# Tuning an antibody against an Arenibacter DUF4296 protein

One lysine stands out on the DUF4296 domain-containing protein from Arenibacter: it lies among helical tyrosines and acidic residues, within reach of both chains of the starting antibody Fv. Every structure here was computed, and every effect on binding is a prediction from the modelled interface, not a measurement.

Target, possibly a single domain: MKKYLVAFSMVFMFSCGQKKVIEKPANLIPEKEMSDILYDVAILNAAKAINTSILQEQEIDPMAYIYAKYEIDSLQFVKSDAYYASIPLIYENIYTSVETRLVEAQKVIDDEKLKKKEEDSNKSKESLKKATNK

Starting Fv: VH: EVQLQQFGAELVKPGASVKISCKASGYTLTSLLLDWVKQSHGKSLEWIGDILLSLGIAVYNQKFKGKATLTVDKSSSTAYMELRSLTSEDTAIYYCARGVKGRLDHWGQGTSVTVSS VL: DIVMTQSPSSLSVSAGEKVTMSCKSSQSLESYSGGNNRLAWYQQKPGQPPKLLISGASNRASGVPDRFTGSGSGTDFTLTISSVQAEDLAVYYCQNDVNDDSTFGAGTKLELK

Predicted structure:
């Protein structure tokens, strides 16, 4: 049940420098939108919500879906990610916000499974009442 | 400006399948994301899923996995939704719409699907 | 799933009156890092497909008159029509704009007296 968190944990490298390493792209993805994009990437990769087997057979990169959804291209995304990665405090804020959102999404899934289990239990109790009354 | 053309009505029997279409124009082929939305009579709108017209990458609402299959024909700029194992609960108007950042800014006219015995 | 609750289910008003309708979500719709609200409003006139009115809780779509105002944040959102006109008779839906979990409210029907 923690597959989202495991998939997301690998990329945090601390740099010794605090200064901006690269120039701000002219078409920089806003920080808030970057967080939404990274969340969606994690959900799609971990939750298997897409038609994965067809895409693997055709060797299609599912990131094209994300680029279309946000009206961006791969170069814009890569340059924006590189820029934010060069500013450790901003990058940490982006990834912390995505991690918080992934934890909340996992809790919703866990709560829905508990609710379904309670509903199935109630159906079994109702069926038993019917059987004992006959 | 994006335009989405849907055809008006399908009358089908329970247990059958239906395949409805959405033809897109006025866009660049590489960027069109098409969403499908169900509207039952007297009920709200339900998001079914969407598909990238250029590559056929589809994302589904979990509720509609197994019910709906989204496909594309890139050469005719047409998206398709197939609904299988039809029941009276599938009677609805089905819209296609252009999706951008989670919102639907251009809509087709809808296809009415009626499931009756 | 995020539950979207709209109230009232219908409104009956005179032309020129101000109307306010509510949309409440079961979970916060604020985007992280900046308080963006991932909420949209749609208008559906009889016999027509829905039309996007508001995105991001408060941003009017192109061609939407100034009398339509979206506001609110977190879990509580409001659509206001400052002076209702005859062409505003419709059902109004709110939507959360999440990836594979997009959900709509049940709608608020606006009628003239």
């Amino acid at each position: 049940m923690k597959k989202y968190l495991v998939a997301f944990s690998m990329v945090f490298m601390f740099s010794c420098g605090q200064k901006k390493v690269i120039e701000k792209p002219a078409n920089l993805i806003p920080e808030k939108e970057m967080s939404d994009i990274l969340y969606d990437v994690a959900i799609l990769n971990a939750a298997k919500a897409i038609n994965t087997s067809i895409l693997q057979e055709q060797e299609i990169d599912p990131m094209a879906y994300i680029y279309a959804k946000y009206e961006i291209d791969s170069l814009q995304f890569v340059k924006s990610d590189a820029y934010y990665a060069s500013i450790p405090l901003i990058y940490e804020n982006i990834y912390t916000s995505v991690e918080t959102r992934l934890v909340e999404a996992q809790k919703v899934i866990d709560d829905e499974k508990l609710k379904k289990k309670e509903e199935d239990s109630n159906k079994s109790k109702e069926s038993l009442k019917k059987a004992t009354n006959k | 400006e994006v335009q989405l053309q849907q055809f008006g009505a399908e009358l089908v029997k329970p247990g059958a399948s239906v395949k409805i279409s959405c033809k897109a124009s006025g866009y660049t082929l590489t960027s069109l994301l098409l969403d499908w939305v169900k509207q039952s009579h007297g009920k709200s709108l339900e998001w079914i899923g969407d598909i990238l017209l250029s590559l056929g990458i589809a994302v589904y609402n979990q509720k509609f996995k197994g019910k709906a299959t989204l496909t594309v024909d890139k050469s005719s700029s047409t998206a398709y939704m197939e609904l299988r194992s039809l029941t009276s609960e599938d009677t609805a108007i089905y819209y296609c719409a252009r999706g951008v950042k989670g919102r639907l800014d251009h809509w087709g006219q809808g296809t009415s699907v009626t499931v009756s015995s | 799933d995020i539950v979207m609750t709209q109230s009232p289910s219908s409104l009956s008003v005179s032309a020129g009156e101000k109307v306010t309708m509510s949309c409440k979500s079961s979970q916060s719709l604020e985007s992280y890092s900046g308080g963006n609200n991932r909420l949209a409003w749609y208008q559906q006139k009889p016999g027509q497909p829905p039309k996007l009115l508001i995105s991001g809780a408060s941003n009017r779509a192109s061609g939407v008159p100034d009398r339509f105002t979206g506001s609110g944040s977190g879990t509580d959102f409001t659509l206001t029509i400052s002076s209702v006109q005859a062409e505003d008779l419709a059902v109004y839906y709110c939507q959360n704009d999440v990836n594979d979990d997009s959900t709509f409210g049940a709608g608020t029907k606006l009628e003239l007296k």

Numbering runs sequentially along each chain. Each step was compared with the working design, the best so far.

## 1. Heavy-chain L52P, light-chain G34S

Heavy-chain L52 rested against target A64, and light-chain G34 grazed target K32. The predicted effect of mutating both was strongly negative. No reliable binding pose emerged, leaving the cause uncertain, though adding proline and removing glycine both restrict a loop's backbone.

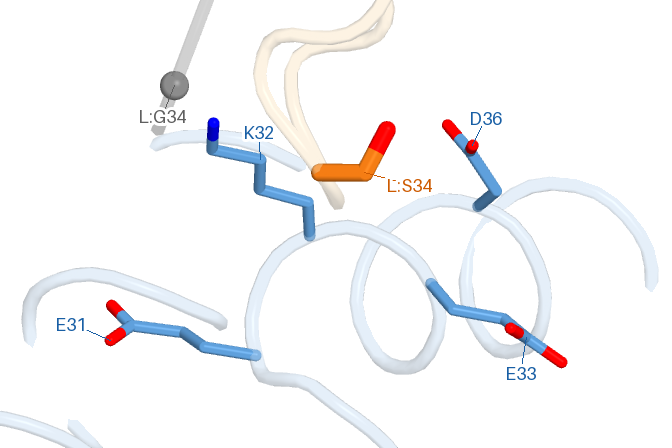
Light-chain G34S laid onto the earlier pose near target E31, K32, E33 and D36, with the old residue gray, the new orange and the target blue. Each close-up shows one of several predicted models, with close polar atoms joined by dashes; the text counts only contacts that most of the models share.

## 2. Heavy-chain L33I and K101R, light-chain D100L

Heavy-chain L33 lay against target Y65 and K69. Heavy-chain K101 formed a salt bridge with target E33, met Y70 and bonded backbone to backbone with K69. Light-chain D100 skimmed target I43 and A49.

The predicted effect was positive, and this became the working design. I33 added target A68, R101 added a salt bridge to target E71 and a hydrogen bond to the Y70 backbone, and L100 settled against target D40, I43 and L44. Arginine can span neighboring acids, and leucine suits a greasy patch better than aspartate, so several changes may have contributed.

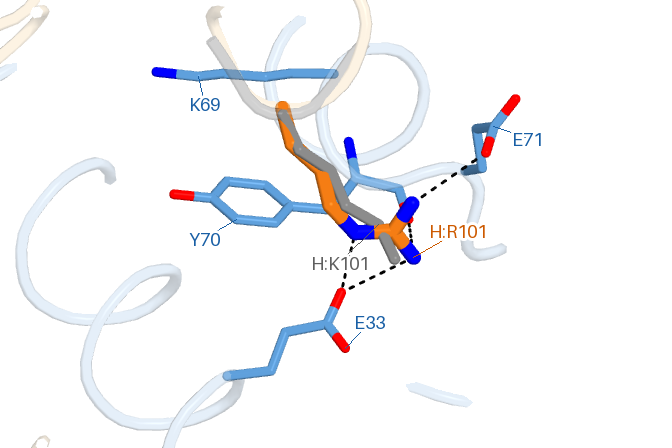
Heavy-chain K101R with target E33, K69, Y70 and E71.

## 3. Heavy-chain L55F and R101Y, light-chain R38K

Heavy-chain L55 touched target I60, heavy-chain R101 bridged target E33 and E71, and light-chain R38 paired with target D36 and D40. These mutations had a large negative predicted effect and were dropped. The complex could not be modelled with confidence; losing the charge between the glutamates is one plausible reason.

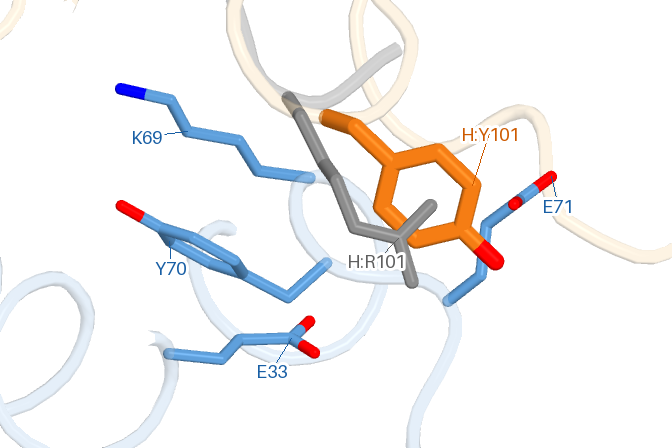
Heavy-chain R101Y laid onto the earlier pose beside target E33, K69, Y70 and E71.

## 4. Heavy-chain S31T and L55T

S31 sat against target A68, and L55 against target I60. With a positive predicted effect, both threonines were carried forward. T31 only brushed A68 and T55 still met I60, while heavy-chain L52 gained target A68 and light-chain R38 lost its salt bridge to target D36. These contacts do not clearly explain the gain.

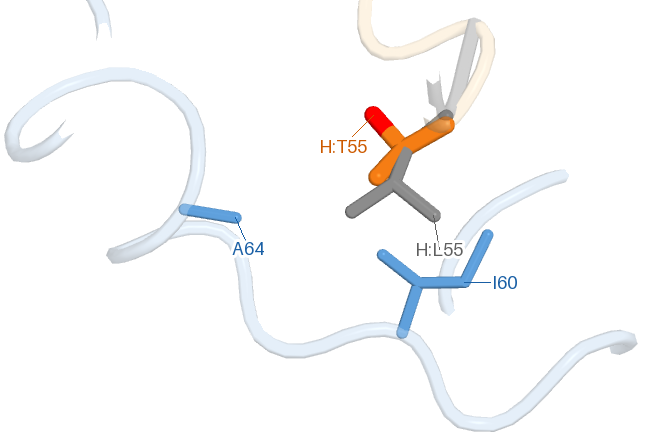
Heavy-chain L55T near target I60 and A64.

## 5. Heavy-chain G102E, light-chain S31W and L100A

Heavy-chain G102 grazed target K69, light-chain S31 hydrogen-bonded to target D36, and light-chain L100 covered target D40, I43 and L44. The predicted effect was sharply negative, so the working design stood.

The pose shifted. E102 paired with target K69 but approached the like-charged D40, W31 lay against target D36 and Y39 without the hydrogen bond, and A100 held no lasting contact. The new salt bridge probably could not offset those costs.

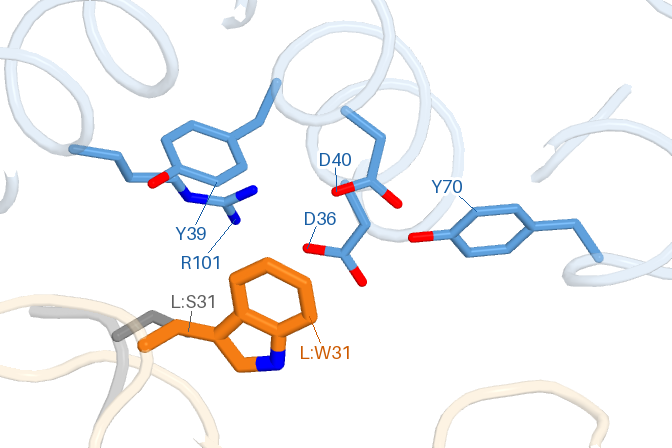
Light-chain S31W with target D36, Y39, D40 and R101, the old binder laid onto the new pose.

## 6. Light-chain Y32F and D97E

Y32 touched target S97, while D97 formed a salt bridge with target K69, close to D40. Although both mutations were conservative, their predicted effect was negative and neither was kept. F32 spread over target E31, K32, S35 and I94, but E97 disengaged. The longer acid may have been poorly placed for the lysine.

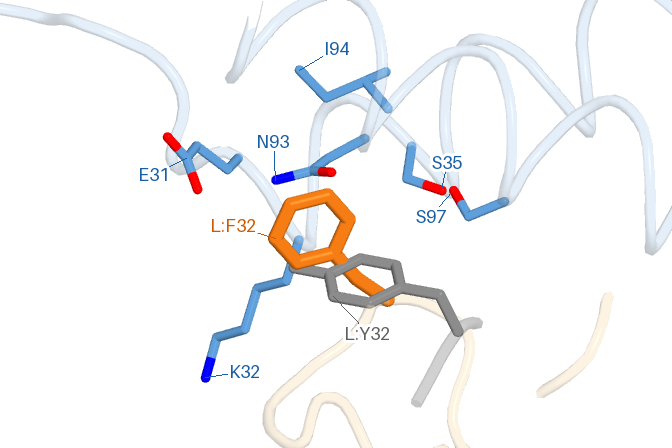
Light-chain Y32F among target E31, K32, S35, N93, I94 and S97.

## 7. Heavy-chain I57L, light-chain Y32R and G34S

Heavy-chain I57 nestled among target L55, I60, P62 and Y65. Light-chain Y32 met target S97, and the light-chain G34 backbone bonded to target K32. The set was discarded after a strongly negative predicted effect. In a shifted pose, L57 touched target Y65 and I66, R32 had no stable partner, and S34 bonded to target E59, suggesting that the original fit was disrupted on both chains.

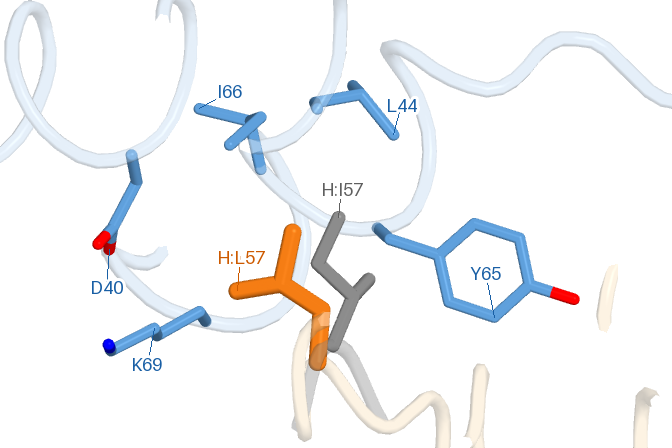
Heavy-chain I57L with target L44, Y65, I66 and K69, the old binder laid onto the new pose.

## 8. Heavy-chain G102K, light-chain Y32E and N99H

Heavy-chain G102 lay just beside target K69, light-chain Y32 touched target S97, and light-chain N99 hydrogen-bonded to target Y39. Changing them gave a large negative predicted effect, and nothing was retained.

K102 paired with target D40, while light-chain R38 lost that salt bridge. E32 met target K32, and H99 leaned on target Y39 and made a backbone hydrogen bond to K69. With target D40 and K69 both nearby, heavy-chain position 102 may be awkward for either charge.

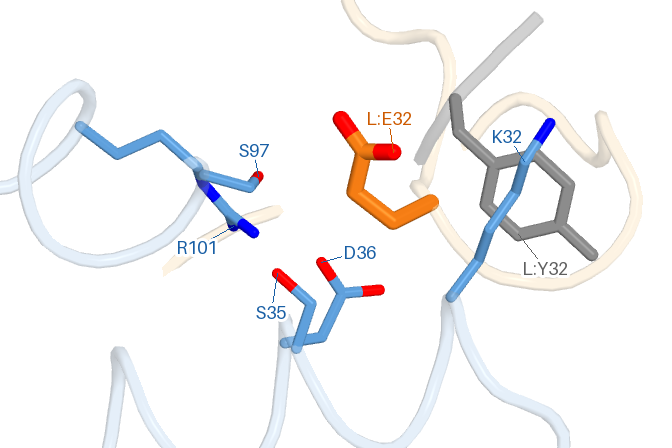
Light-chain Y32E near target K32, S35, D36 and S97, the old binder laid onto the new pose.

## 9. Heavy-chain A58S and R101P

The A58 backbone bonded to target N51, while R101 engaged target E33, K69, Y70 and E71. The predicted effect was heavily negative, ruling out the pair. S58 merely skimmed target residues 49 to 51, and P101 touched target K69 and Y70 without salt bridges or hydrogen bonds. Proline has neither a charge nor a backbone NH, which likely mattered.

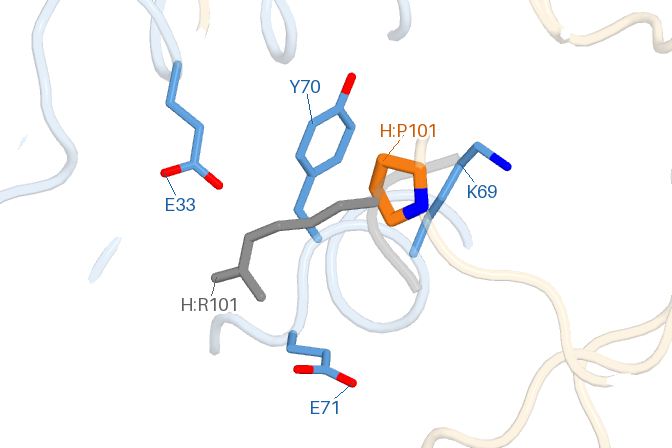
Heavy-chain R101P with target E33, K69, Y70 and E71.

## 10. Heavy-chain T30D, light-chain S31T

Heavy-chain T30 grazed target A68, and light-chain S31 bonded to target D36. The predicted effect was about neutral, leaving the working design unchanged. D30 stayed peripheral. T31 kept the D36 bond, touched target R101 and added backbone hydrogen bonds to target S35 and S97, but heavy-chain I57 lost target P62. Gains and losses may have cancelled.

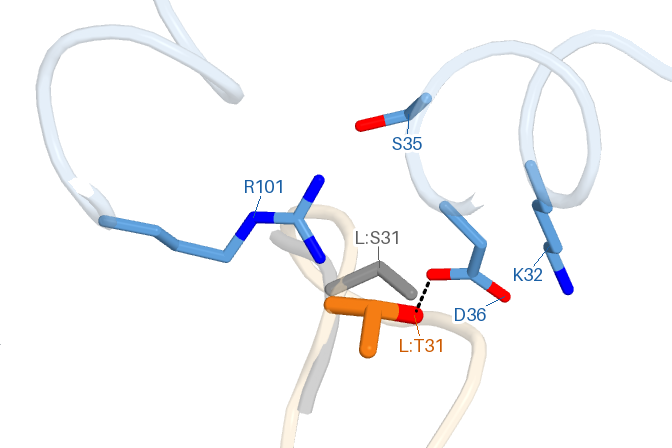
Light-chain S31T beside target K32, S35, D36 and R101.

## 11. Heavy-chain T31V, light-chain G34W

Heavy-chain T31 brushed target A68, and light-chain G34 bonded through its backbone to target K32. A strongly negative predicted effect eliminated this variant, for which no dependable pose was found. Since both serine variants also fared badly, light-chain position 34 may need glycine's flexibility or small size, though it was never mutated alone.

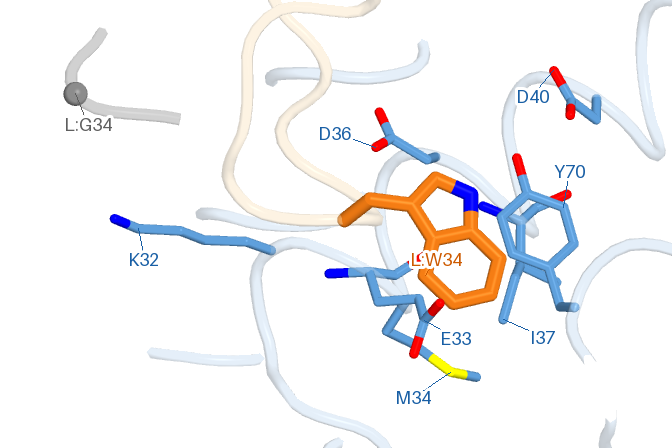
Light-chain G34W laid onto the earlier pose near target K32, E33, D36 and Y70.

## 12. Heavy-chain A58I, light-chain S31T and V98I

Heavy-chain A58 made backbone bonds with target N51, light-chain S31 bonded to target D36, and light-chain V98 skimmed target Y39. Together the mutations had a positive predicted effect and entered the working design.

I58 gave up the N51 bonds and, like I98, touched the target only lightly. T31 held target D36 and reached S97 and R101, while the neighboring light-chain Y32 gained a hydrogen bond to target E31 and contact with N93. A better-seated CDR-L1 loop may explain the gain, but S31T had brought no net benefit alongside T30D, so the credit is uncertain.

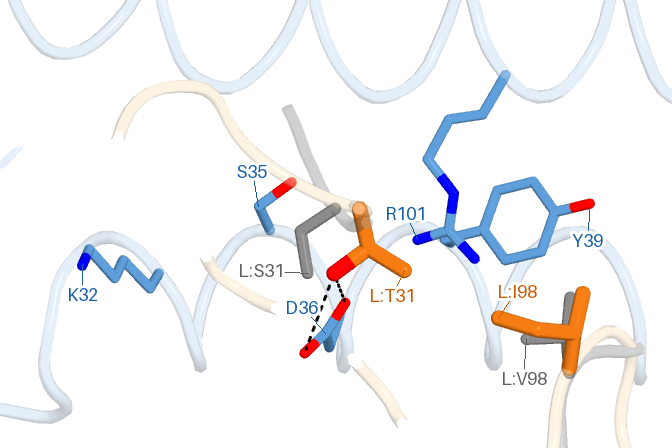
Light-chain S31T and V98I with target S35, D36, Y39 and R101.

## 13. Heavy-chain L52R, light-chain T31L

Heavy-chain L52 covered target A64 and A68, and light-chain T31 engaged target D36, S97 and R101. The predicted effect was severely negative, and both were rejected. Without a trustworthy pose the reason is tentative, but arginine suits an alanine surface poorly, and leucine has no hydroxyl to offer D36.

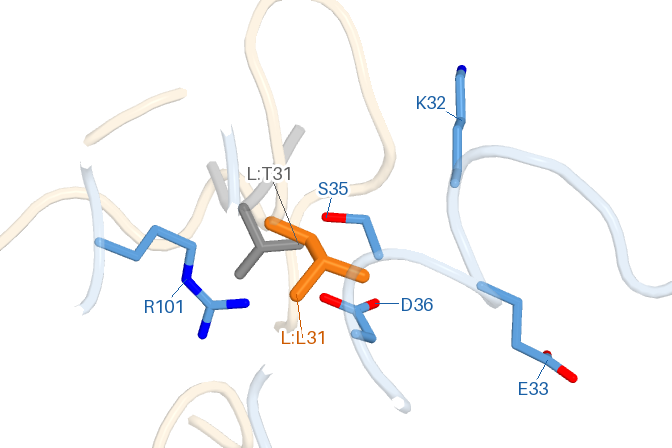
Light-chain T31L laid onto the earlier pose beside target S35, D36 and R101.

## 14. Heavy-chain I33W, light-chain N36Q and N99L

Heavy-chain I33 fitted against target Y65, A68 and K69. Light-chain N36 touched target K32 and bonded to D36, and light-chain N99 bonded to target Y39. The working design stayed, as the predicted effect was strongly negative. No convincing pose formed, perhaps because tryptophan crowded the helix or the asparagine bonds were lost.

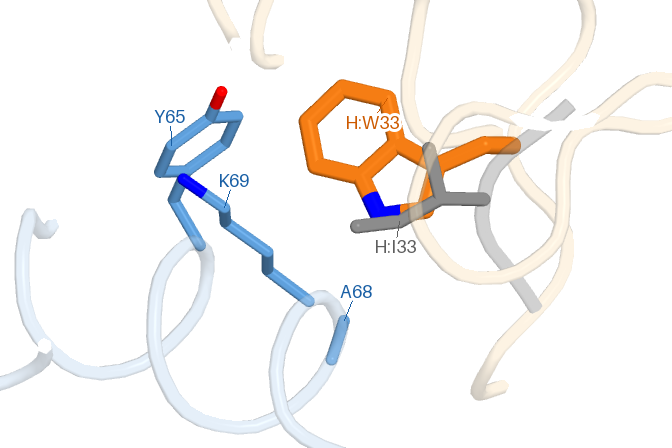
Heavy-chain I33W with target Y65, A68 and K69.

## 15. Heavy-chain I57P, light-chain Y32H

Heavy-chain I57 met target L55, I60, P62 and Y65. Light-chain Y32 bonded to target E31 and lay across K32, S35, N93, I94 and S97. This pair showed a negative predicted effect and was set aside. The pose moved, P57 lost steady contact, and H32 retained only target S97. Both replacements seemed too small to fill their sites.

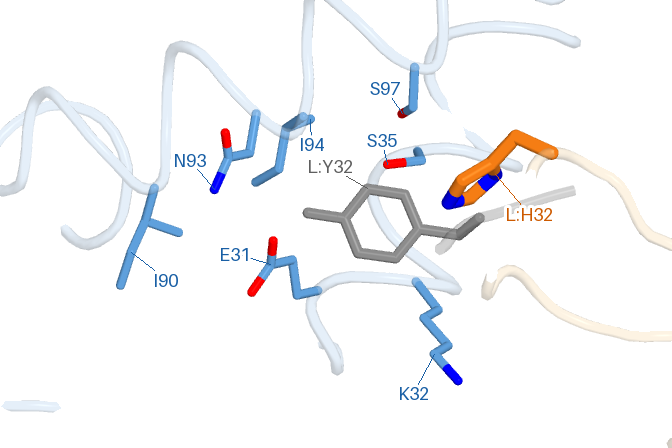
Light-chain Y32H among target E31, K32, S35, N93, I94 and S97.

## 16. Heavy-chain I57L and R98N, light-chain L100A

Heavy-chain I57 occupied the same hydrophobic patch, heavy-chain R98 grazed target E71, and light-chain L100 covered target D40, I43 and L44. The predicted effect was negative, so none was adopted. L57 traded target Y65 for I50, N98 had no steady partner, and A100 only skimmed target I43 and L44. Reduced hydrophobic cover is a reasonable explanation.

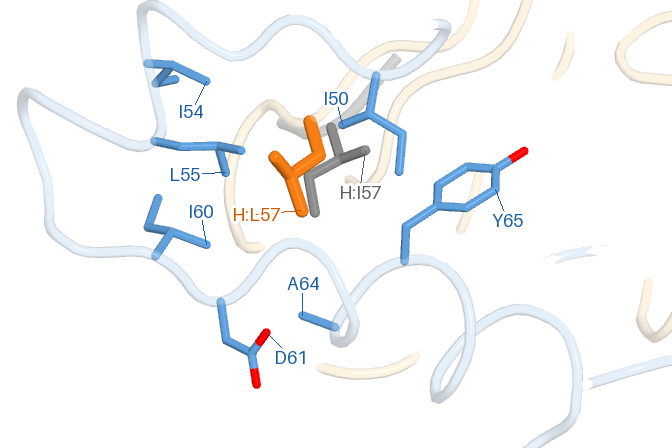
Heavy-chain I57L with target I50, L55, I60 and Y65.

## What this target wants

The best design came from step 12. It carried heavy-chain S31T, L33I, L55T, A58I and K101R with light-chain S31T, V98I and D100L. Its interface was modelled confidently, and its predicted binding was far better than the start's.

Final Fv: VH: EVQLQQFGAELVKPGASVKISCKASGYTLTTLILDWVKQSHGKSLEWIGDILLSTGIIVYNQKFKGKATLTVDKSSSTAYMELRSLTSEDTAIYYCARGVRGRLDHWGQGTSVTVSS VL: DIVMTQSPSSLSVSAGEKVTMSCKSSQSLETYSGGNNRLAWYQQKPGQPPKLLISGASNRASGVPDRFTGSGSGTDFTLTISSVQAEDLAVYYCQNDINLDSTFGAGTKLELK

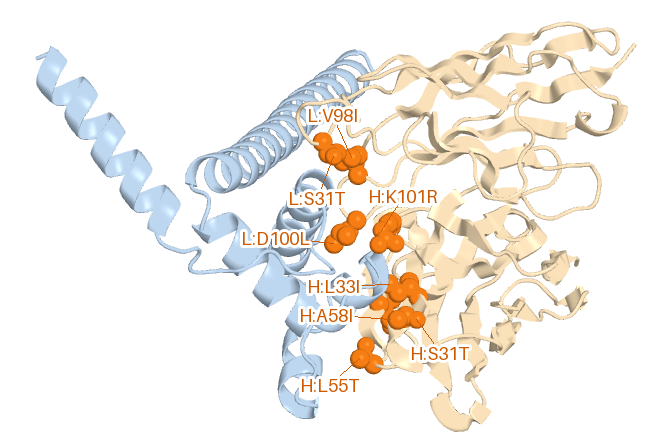
The final complex, with the target pale blue, the binder pale orange and the mutated side chains as orange spheres.

Mutations always came in groups, so preferences at single positions remain inferences. On the heavy chain, the predictions favored arginine at 101, spanning target E33 and E71 with its backbone bonded to K69. They also favored aliphatic I33, L52 and I57 over the surface around target Y65.

On the light chain, they favored leucine at 100 against target I43 and L44, a small hydroxyl-bearing residue at 31 for target D36, and tyrosine at 32 between target E31 and I94. Short polar side chains completed the modelled interface, with D97 meeting target K69 and N99 meeting target Y39.

The predictions argued against prolines at these heavy-chain contacts, bulky residues at heavy-chain 33 or light-chain 31, either charge at heavy-chain 102, and replacing the glycine at light-chain 34.